Mutating a nanobody against a NADAR family protein

The target is a NADAR family protein from Clostridium porci, or possibly one domain of it.

Target sequence: MRRLLTAKEFEEYLQDQQEKASIAAFRDEFDFLSNFYPVKIRYNGVTFHNAEAAFQAQKDPARSKEFAILAPAEAKRLGRRVNLRNNWEDIKVVEMIGILQAKFQQNPEFLKKLLDTGDKVLIEGNTWHDNYWGSCHCAKCKNQGQNMLGRSLMQLREAFRKEIEGYAGN

The site is mostly helical, with a hydrophobic patch bordered by polar and charged residues and a short stretch of strand and loop. The binder is a 115-residue nanobody.

Starting sequence: QVQLVESGGGLVQAGGSLRLSCAASGFTVSYRAMAWYRQAPGKEREWVAAIFFADFFKKYADSVKGRFTISRDNAKNTVYLQMNSLKPEDTAVYYCYVPFGENYWGQGTQVTVSA

Structure prediction before any mutation:
């Protein structure tokens, strides 16, 4: 697929992925796609040890340094206790995309692995009912998640591919 | 060097329209999450609109829904904010924003809406 998907096209593509090869969980050789994966990310003047900590810190930027050394579970716990910035639910995807941009731009070995996924549909499959960032596989949720993490990764994959190919300068 | 330069602000009567531009350099707007914020005198900066993904996902603050439209022109590497049916409470400095490792902000452009 040569262009980034529209929202409608992405939903149609998700329907097709039940019958086609896709990366439906960020485990094993694909665990680098997970926000829990250990990776150094510098974002807004702070270096984090995983994307989850970087993301949680953006809920309360004044306390960002408190997240710097936290493991993902610790970061999520602290993130529930901060003073949430205004309009967080509306802007959190913007911050997630910025963090993922930094993750892959700063870590070329993982950027290469992201590009090597080709045009496969990327789905953050889970069993803990996260249907905004991922898609829960349980019998109740039935893979109906919005997969905003997977959507973000696929858009960034295309952005990096085109920059490497020089497409942006055309 | 990432840079964002806003333009298109000015004085306009209530009910009028303006189009703000955010010219980007150092990165390509077509695949990035970008946003508009505004700050009125004596108030905290507030989010106005966001655009992300090449599929043109767009979000708006409740106060501007139906009146403002965010868009981009990939050939000009520019993001726009079309502001219609302007009200005096829309008076603010408007800032373009991109989260690209660091927080990048433009210098701002003043919008003043007179009664």
């Amino acid at each position: 697929m040569r262009r980034l998907l529209t929202a409608k096209e992405f939903e149609e593509y998700l329907q097709d992925q039940q019958e086609k090869a896709s990366i439906a969980a960020f485990r094993d050789e694909f665990d680098f796609l997970s926000n829990f994966y250990p990776v150094k990310i510098r974002y807004n003047g702070v270096t984090f040890h995983n994307a989850e900590a970087a993301f949680q810190a953006q809920k309360d930027p004044a306390r960002s340094k408190e997240f710097a050394i936290l493991a993902p579970a610790e970061a999520k716990r602290l993130g529930r206790r901060v003073n949430l910035r205004n309009n967080w639910e509306d802007i959190k995807v913007v911050e997630m995309i910025g963090i993922l941009q930094a993750k892959f731009q700063q870590n070329p070995e993982f950027l290469k692995k992201l590009l090597d996924t080709g045009d496969k549909v990327l789905i953050e499959g889970n069993t803990w009912h996260d249907n905004y960032w991922g898609s829960c596989h349980c019998a109740k949720c039935k893979n109906q998640g919005q997969n905003m993490l997977g959507r973000s990764l696929m858009q960034l994959r295309e952005a990096f591919r085109k920059e490497i190919e020089g497409y942006a300068g055309n | 060097q990432v840079q964002l330069v806003e333009s298109g602000g000015g004085l306009v009567q209530a009910g009028g329209s303006l189009r703000l531009s955010c010219a980007a350099s150092g990165f390509t707007v077509s695949y990035r999450a970008m946003a508009w914020y505004r700050q009125a005198p004596g108030k905290e900066r507030e989010w106005v609109a966001a655009i992300f993904f090449a599929d043109f996902f767009k979000k708006y603050a409740d106060s501007v829904k139906g009146r403002f439209t965010i868009s981009r022109d990939n050939a000009k590497n520019t993001v726009y904010l079309q502001m219609n049916s302007l009200k005096p409470e829309d008076t603010a400095v408007y800032y373009c924003y991109v989260p690209f490792g660091e927080n990048y902000w433009g210098q701002g452009t003043q919008v003043t809406v007179s009664a």

Binding was never measured here: all structures and outcomes are computational predictions. Numbering runs sequentially along each chain, without an antibody scheme.

At the start, the binder's three variable loops, CDR1, CDR2 and CDR3, converge around target Val93, Val94 and Ile97. CDR1 and CDR2 also meet the helical stretch from target Met148 to Glu163, while CDR3 lies along target Arg42 to Gly45. Each mutant is compared with the parent sequence, meaning the best design so far.

With Tyr31→Leu in CDR1, the binder is predicted to grip the target less well. The tyrosine rests against target Leu4, Glu158, Ala159 and Lys162, whereas leucine reaches only Ala159 and Glu163. Binder Phe53 and Phe57 also lose some packing. A broad ring probably covers this helical surface better than a shorter, branched side chain, and the parent sequence keeps Tyr31.

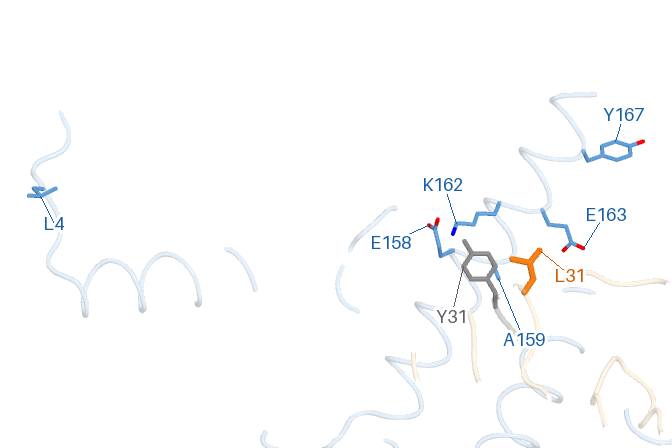
Tyr31→Leu, with the old side chain gray, the new one orange and target residues, including Leu4, Glu158, Ala159 and Lys162, blue. Each close-up shows one of several predicted models, with close polar atoms joined by dashes; some don't hold up in repeat predictions, and the text doesn't count them.

For Phe53→Ile, Asp55→Tyr and Pro99→Lys together, predicted binding goes down sharply. The mutant cannot be placed reliably on the target. Binder Asp55 had no steady contact, but Phe53 bridged target Ile97 and the helix around Arg151, and Pro99 sat against target Tyr43, Val94 and Gly98. A charged lysine may fit poorly there, though the mutations' effects cannot be separated. All are dropped.

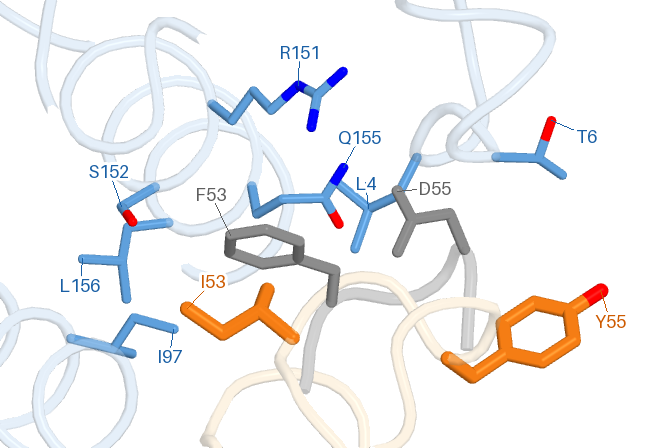
Phe53→Ile and Asp55→Tyr, overlaid on the parent's pose near target Leu4, Ile97, Arg151 and Gln155.

The model says Asn103→His in CDR3 strengthens the interface. Asparagine engaged only target Asn44. Histidine keeps that packing and hydrogen bonding, lies against target Tyr43, and adds hydrogen bonds to Tyr43 and Glu95. Its ring offers both a flat face and polar nitrogens, which plausibly suits this mixed surface. Elsewhere, binder Lys59 gains a salt bridge to target Asp90 and binder Glu102 settles against target Asn44, while binder Phe57 leaves target Ala7. This mutant becomes the parent sequence.

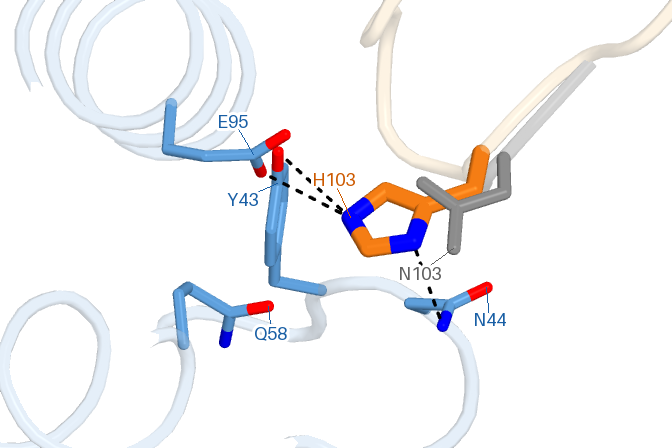
Asn103→His beside target Tyr43, Asn44, Gln58 and Glu95.

Set against the new parent sequence, the Tyr31→Asn mutant has far worse computed binding. Tyrosine in this parent spans target Gln155, Glu158, Ala159 and Lys162, but with asparagine no dependable arrangement emerges. A small amide probably cannot replace the ring's packing against the carbon-rich parts of those side chains.

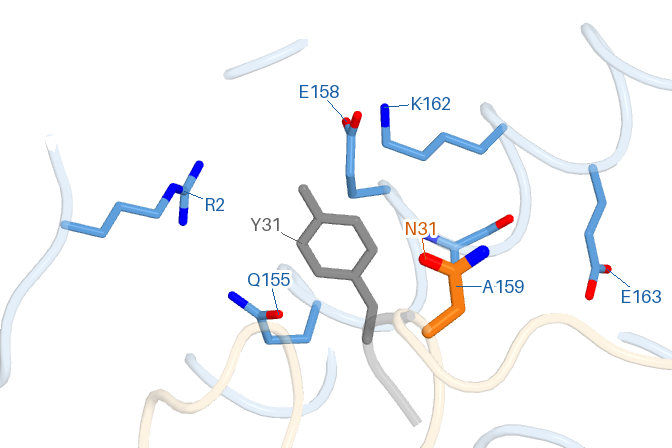
Tyr31→Asn, overlaid on the parent's pose near target Gln155, Glu158, Ala159 and Lys162.

The mutant combining Tyr31→His, Phe53→Tyr and His103→Tyr shows greatly reduced predicted binding. The original residues covered the helical stretch around target Gln155 and bonded to target Tyr43, Asn44 and Glu95; where their replacements sit is uncertain. Every position still carries an aromatic ring, so aromatic character alone seems insufficient, although no single mutation can be blamed.

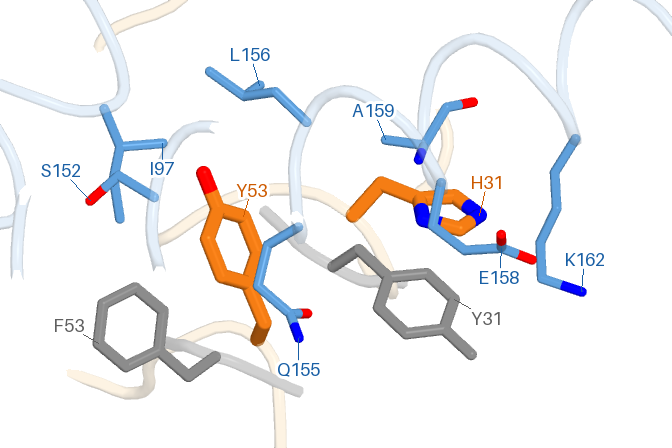
Phe53→Tyr and Tyr31→His, overlaid on the parent's pose near target Ile97, Gln155, Glu158 and Lys162.

With Ala33→Gly in CDR1, the binder is expected to hold the target much more weakly. The alanine methyl group nestles against target Val94 and Ile97, which glycine only grazes. Binder Trp47, in the framework, also loses target Ile91, and a new hydrogen bond from binder His103 to target Gln58 does not compensate. Removing the methyl likely leaves a hydrophobic gap and may loosen the backbone.

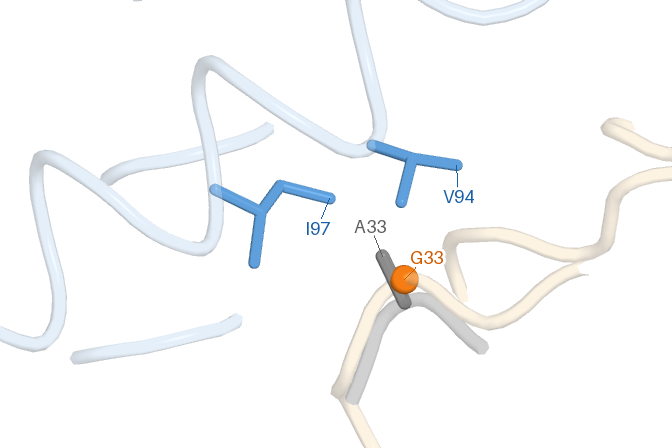
Ala33→Gly beside target Val94 and Ile97.

When Tyr31→Leu is made again, now alongside His103, modelled binding falls steeply. Of the tyrosine's partners from target Gln155 to Lys162, leucine retains only Ala159. Binder Arg32 gains some packing against target Gln101, but in both backgrounds leucine appears to cover too little of the helix.

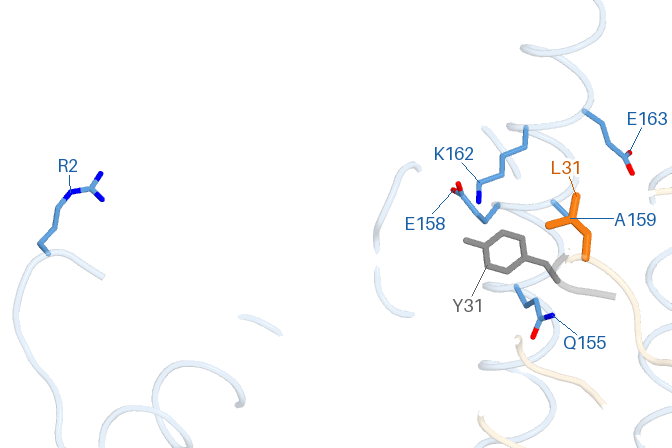
Tyr31→Leu beside target Gln155, Glu158, Ala159 and Lys162.

According to the model, Tyr31→Met, Arg32→Tyr and Tyr97→Arg together severely weaken the interface. No trustworthy placement is found. Besides removing the Tyr31 ring, this mutant replaces binder Arg32, which formed a hydrogen bond to target Gln101 and a salt bridge to Glu163, and binder Tyr97, which touched target Val94 and bonded to Glu95. Any of these changes could matter.

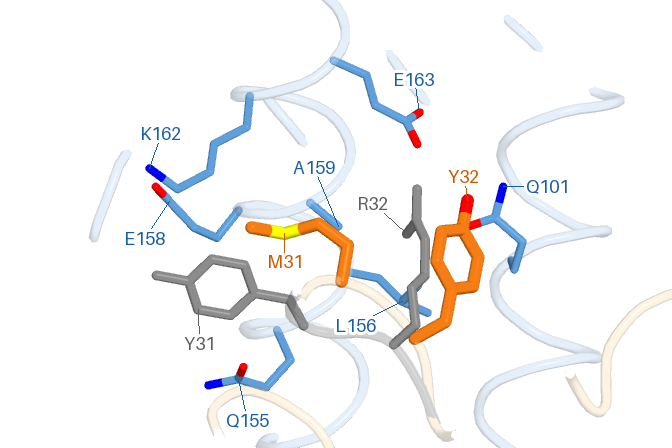
Tyr31→Met and Arg32→Tyr, overlaid on the parent's pose near target Gln101, Ala159, Lys162 and Glu163.

The Tyr31→Glu mutant is compared with the parent sequence, and its predicted binding is judged far worse. Its position on the target is unresolved. Glutamate would put a negative charge near target Glu158 and Glu163, but neutral replacements also fare badly, so losing the tyrosine's packing is the simpler inference.

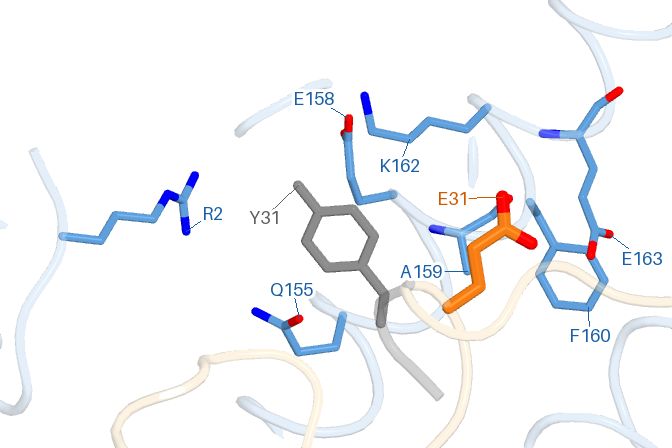
Tyr31→Glu, overlaid on the parent's pose near target Glu158, Ala159, Lys162 and Glu163.

On its own, Phe53→Ile in CDR2 shows much lower computed binding. Isoleucine keeps target Ile97 and Gln155 and picks up Leu156, but gives up Met148, Arg151 and Ser152. New contacts from binder Phe52 to target Val94 and binder His103 to target Gln58 do not make up the difference. Isoleucine branches close to the backbone, a shape that may keep it from reaching toward target Met148 and Arg151.

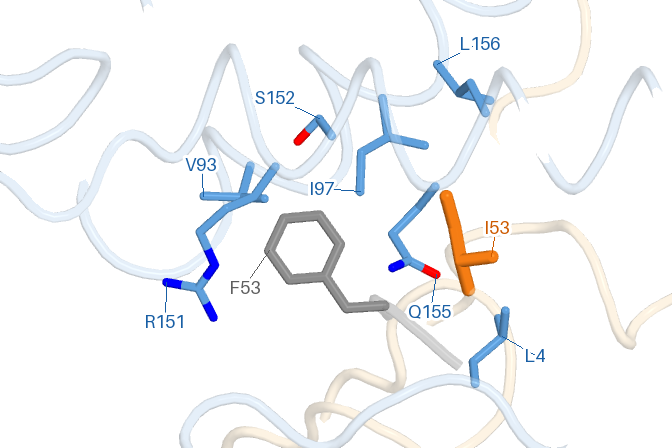
Phe53→Ile beside target Ile97, Arg151, Ser152, Gln155 and Leu156.

With His103→Glu, the binder's predicted grip is far poorer. Histidine linked target Tyr43, Asn44 and Glu95, whereas the glutamate mutant has no convincing bound position. Glutamate lacks a ring to lay against target Tyr43 and would bring like charge toward Glu95, either of which could explain the drop.

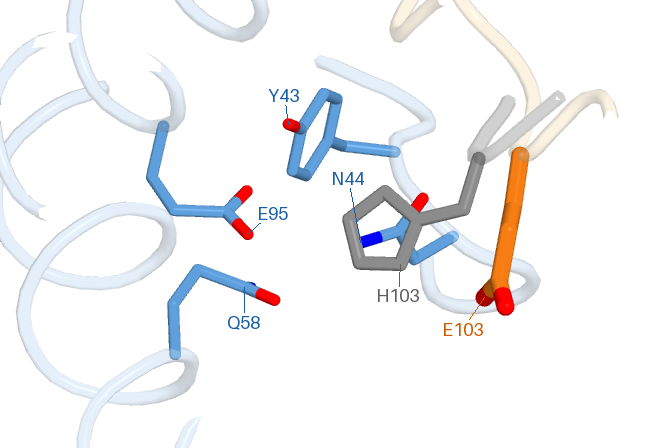
His103→Glu with target Tyr43, Asn44, Gln58 and Glu95.

For Ala33→His, expected binding goes down heavily. The model cannot settle on a complex, and the space alanine fills against target Val94 and Ile97 is probably too tight and nonpolar for histidine. Taken with the glycine result, this suggests a narrow size preference at binder position 33.

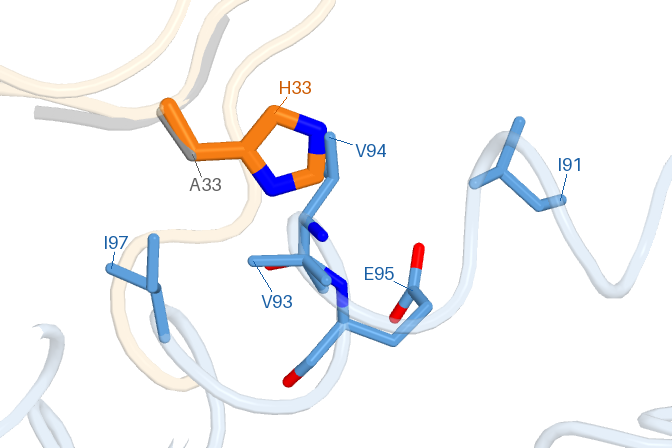
Ala33→His, overlaid on the parent's pose near target Val93, Val94 and Ile97.

The model says Phe100→Val in CDR3 greatly weakens the interface. Phenylalanine leaned on target Gln101, and with valine the binder's placement becomes unreliable. That modest contact hardly explains so large an effect. The ring might also help hold CDR3 in shape.

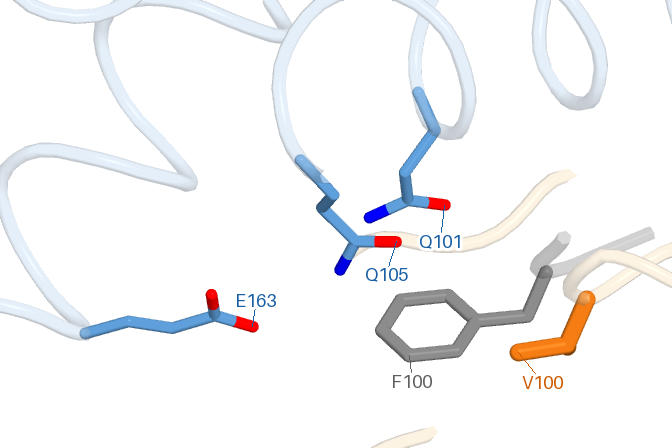
Phe100→Val with target Gln101, Gln105 and Glu163.

Weighed against the parent sequence, the Tyr31→Ile mutant is predicted to bind far worse. Tyrosine's coverage from target Gln155 to Lys162 gives way to an uncertain fit. As with leucine, hydrophobicity seems a poor substitute for the length and flat face of tyrosine.

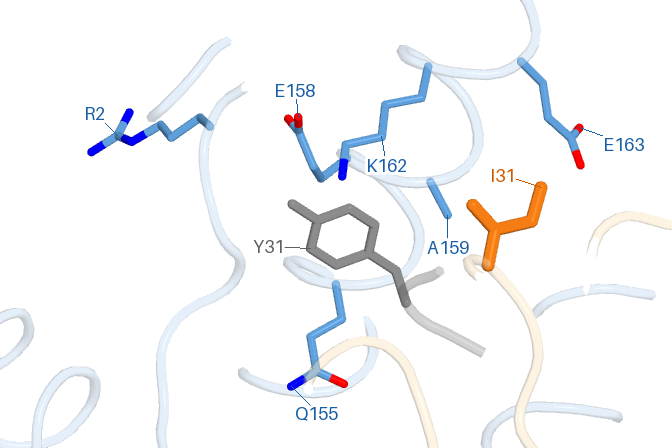
Tyr31→Ile with target Gln155, Glu158, Ala159 and Lys162.

The mutant carrying Ser30→Arg, Phe53→Leu and Glu102→Asp shows strongly reduced binding in the prediction. Binder Ser30 brushed target Ala159, while arginine finds no lasting partner. Leucine keeps only target Gln155 from the phenylalanine's contacts. Aspartate still touches target Asn44 but loses the hydrogen bond to the Gly45 backbone, perhaps because it is shorter. Binder His103 also trades its hydrogen bond to target Tyr43 for one to Gln58. The loss cannot be assigned to one mutation.

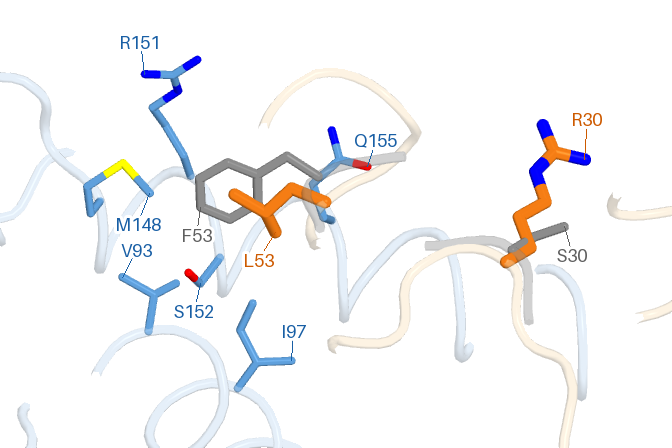
Phe53→Leu and Ser30→Arg with target Ile97, Met148, Arg151 and Gln155.

With Phe56→Tyr, Gly101→Glu and Glu102→Gln, the modelled grip on the target is much weaker. Binder position 56 goes from no stable contact to skimming target Leu4, and position 101 keeps its backbone hydrogen bond with target Asn44. Glutamine at 102 loses the bond to the target Gly45 backbone and scarcely reaches Asn44. That loss may contribute, as may replacing a flexible glycine, but neither is tested alone. The parent sequence still differs from the start only by His103.

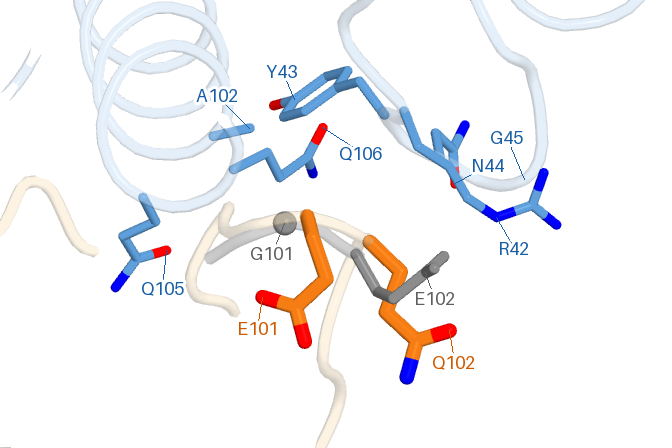
Gly101→Glu and Glu102→Gln beside target Arg42, Tyr43, Asn44 and Gly45.

For Thr28→Phe, Phe52→Tyr and Phe53→Leu together, predicted binding goes up. Binder Thr28 hardly met target Glu163, whereas phenylalanine lies against both Lys162 and Glu163, presumably using the nonpolar stems of these charged residues. Binder position 52 keeps target Val93 and shifts from Ile97 to Val94. Leucine at 53 gives up target Ile97 and Ser152 but holds Met148, Arg151 and Gln155.

In this mutant, the backbones of binder Leu53 and Tyr31 also gain hydrogen bonds to target Gln155, and binder Phe57 reaches target Met148, while binder Lys59 loses its contact with target Asp90. Leu53 appeared earlier in a much poorer combination, so its fit seems to depend on the accompanying mutations, and none of the three earns the credit alone. All are carried forward.

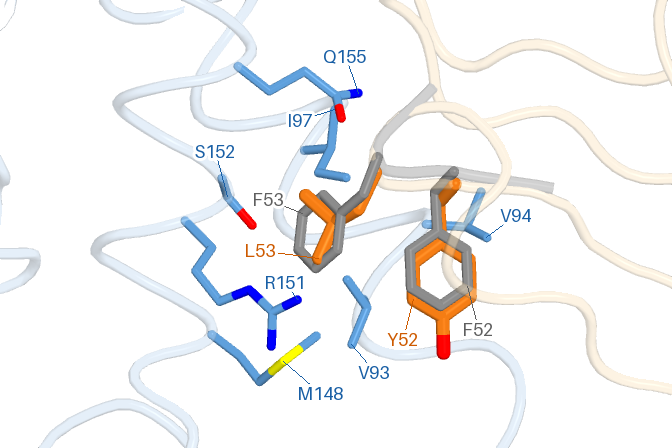
Phe53→Leu and Phe52→Tyr beside target Val93, Val94, Met148, Arg151 and Gln155.

That mutant is the best design overall, carrying Thr28→Phe, Phe52→Tyr, Phe53→Leu and Asn103→His. It is predicted to bind better than the starting nanobody, and its interface is modelled with confidence.

Final sequence: QVQLVESGGGLVQAGGSLRLSCAASGFFVSYRAMAWYRQAPGKEREWVAAIYLADFFKKYADSVKGRFTISRDNAKNTVYLQMNSLKPEDTAVYYCYVPFGEHYWGQGTQVTVSA

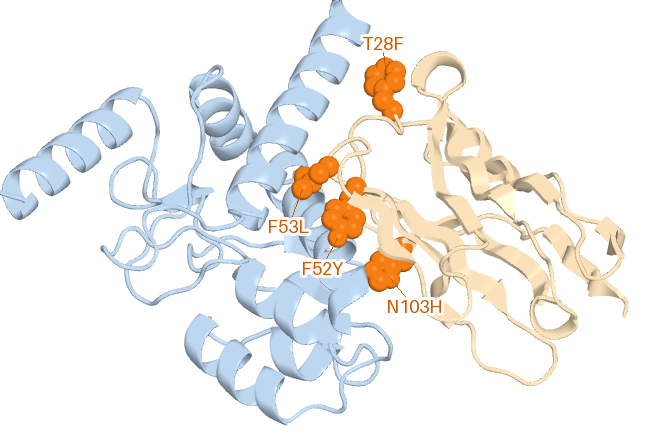
The whole final complex, with the target pale blue, the binder pale orange and side chains that differ from the start as orange spheres.

The predictions favor a binder that fits closely over the hydrophobic patch and holds the surfaces on either side. At target Val93, Val94 and Ile97, that means a small nonpolar side chain at binder position 33, where alanine outperforms both glycine and histidine. Binder Tyr52 and Pro99 complete this cover, although neither was tested in isolation.

Along target Met148 to Glu163, the predictions favor tyrosine at binder position 31, and phenylalanine or, in suitable company, leucine at 53, reaching target Met148 and Arg151. The best design adds an aromatic ring at binder position 28, offers backbone hydrogen bonds to target Gln155, and keeps the salt bridge from binder Arg32 to target Glu163.

In CDR3, they favor histidine at 103 to join target Tyr43, Asn44 and Glu95, and phenylalanine at 100 against target Gln101. The best design also retains the hydrogen bonds of binder Tyr97, Gly101 and Glu102. The binder changes to avoid are aliphatic, small polar or acidic residues at 31, a gap or a bulky group at 33, isoleucine at 53, valine at 100 and glutamate at 103.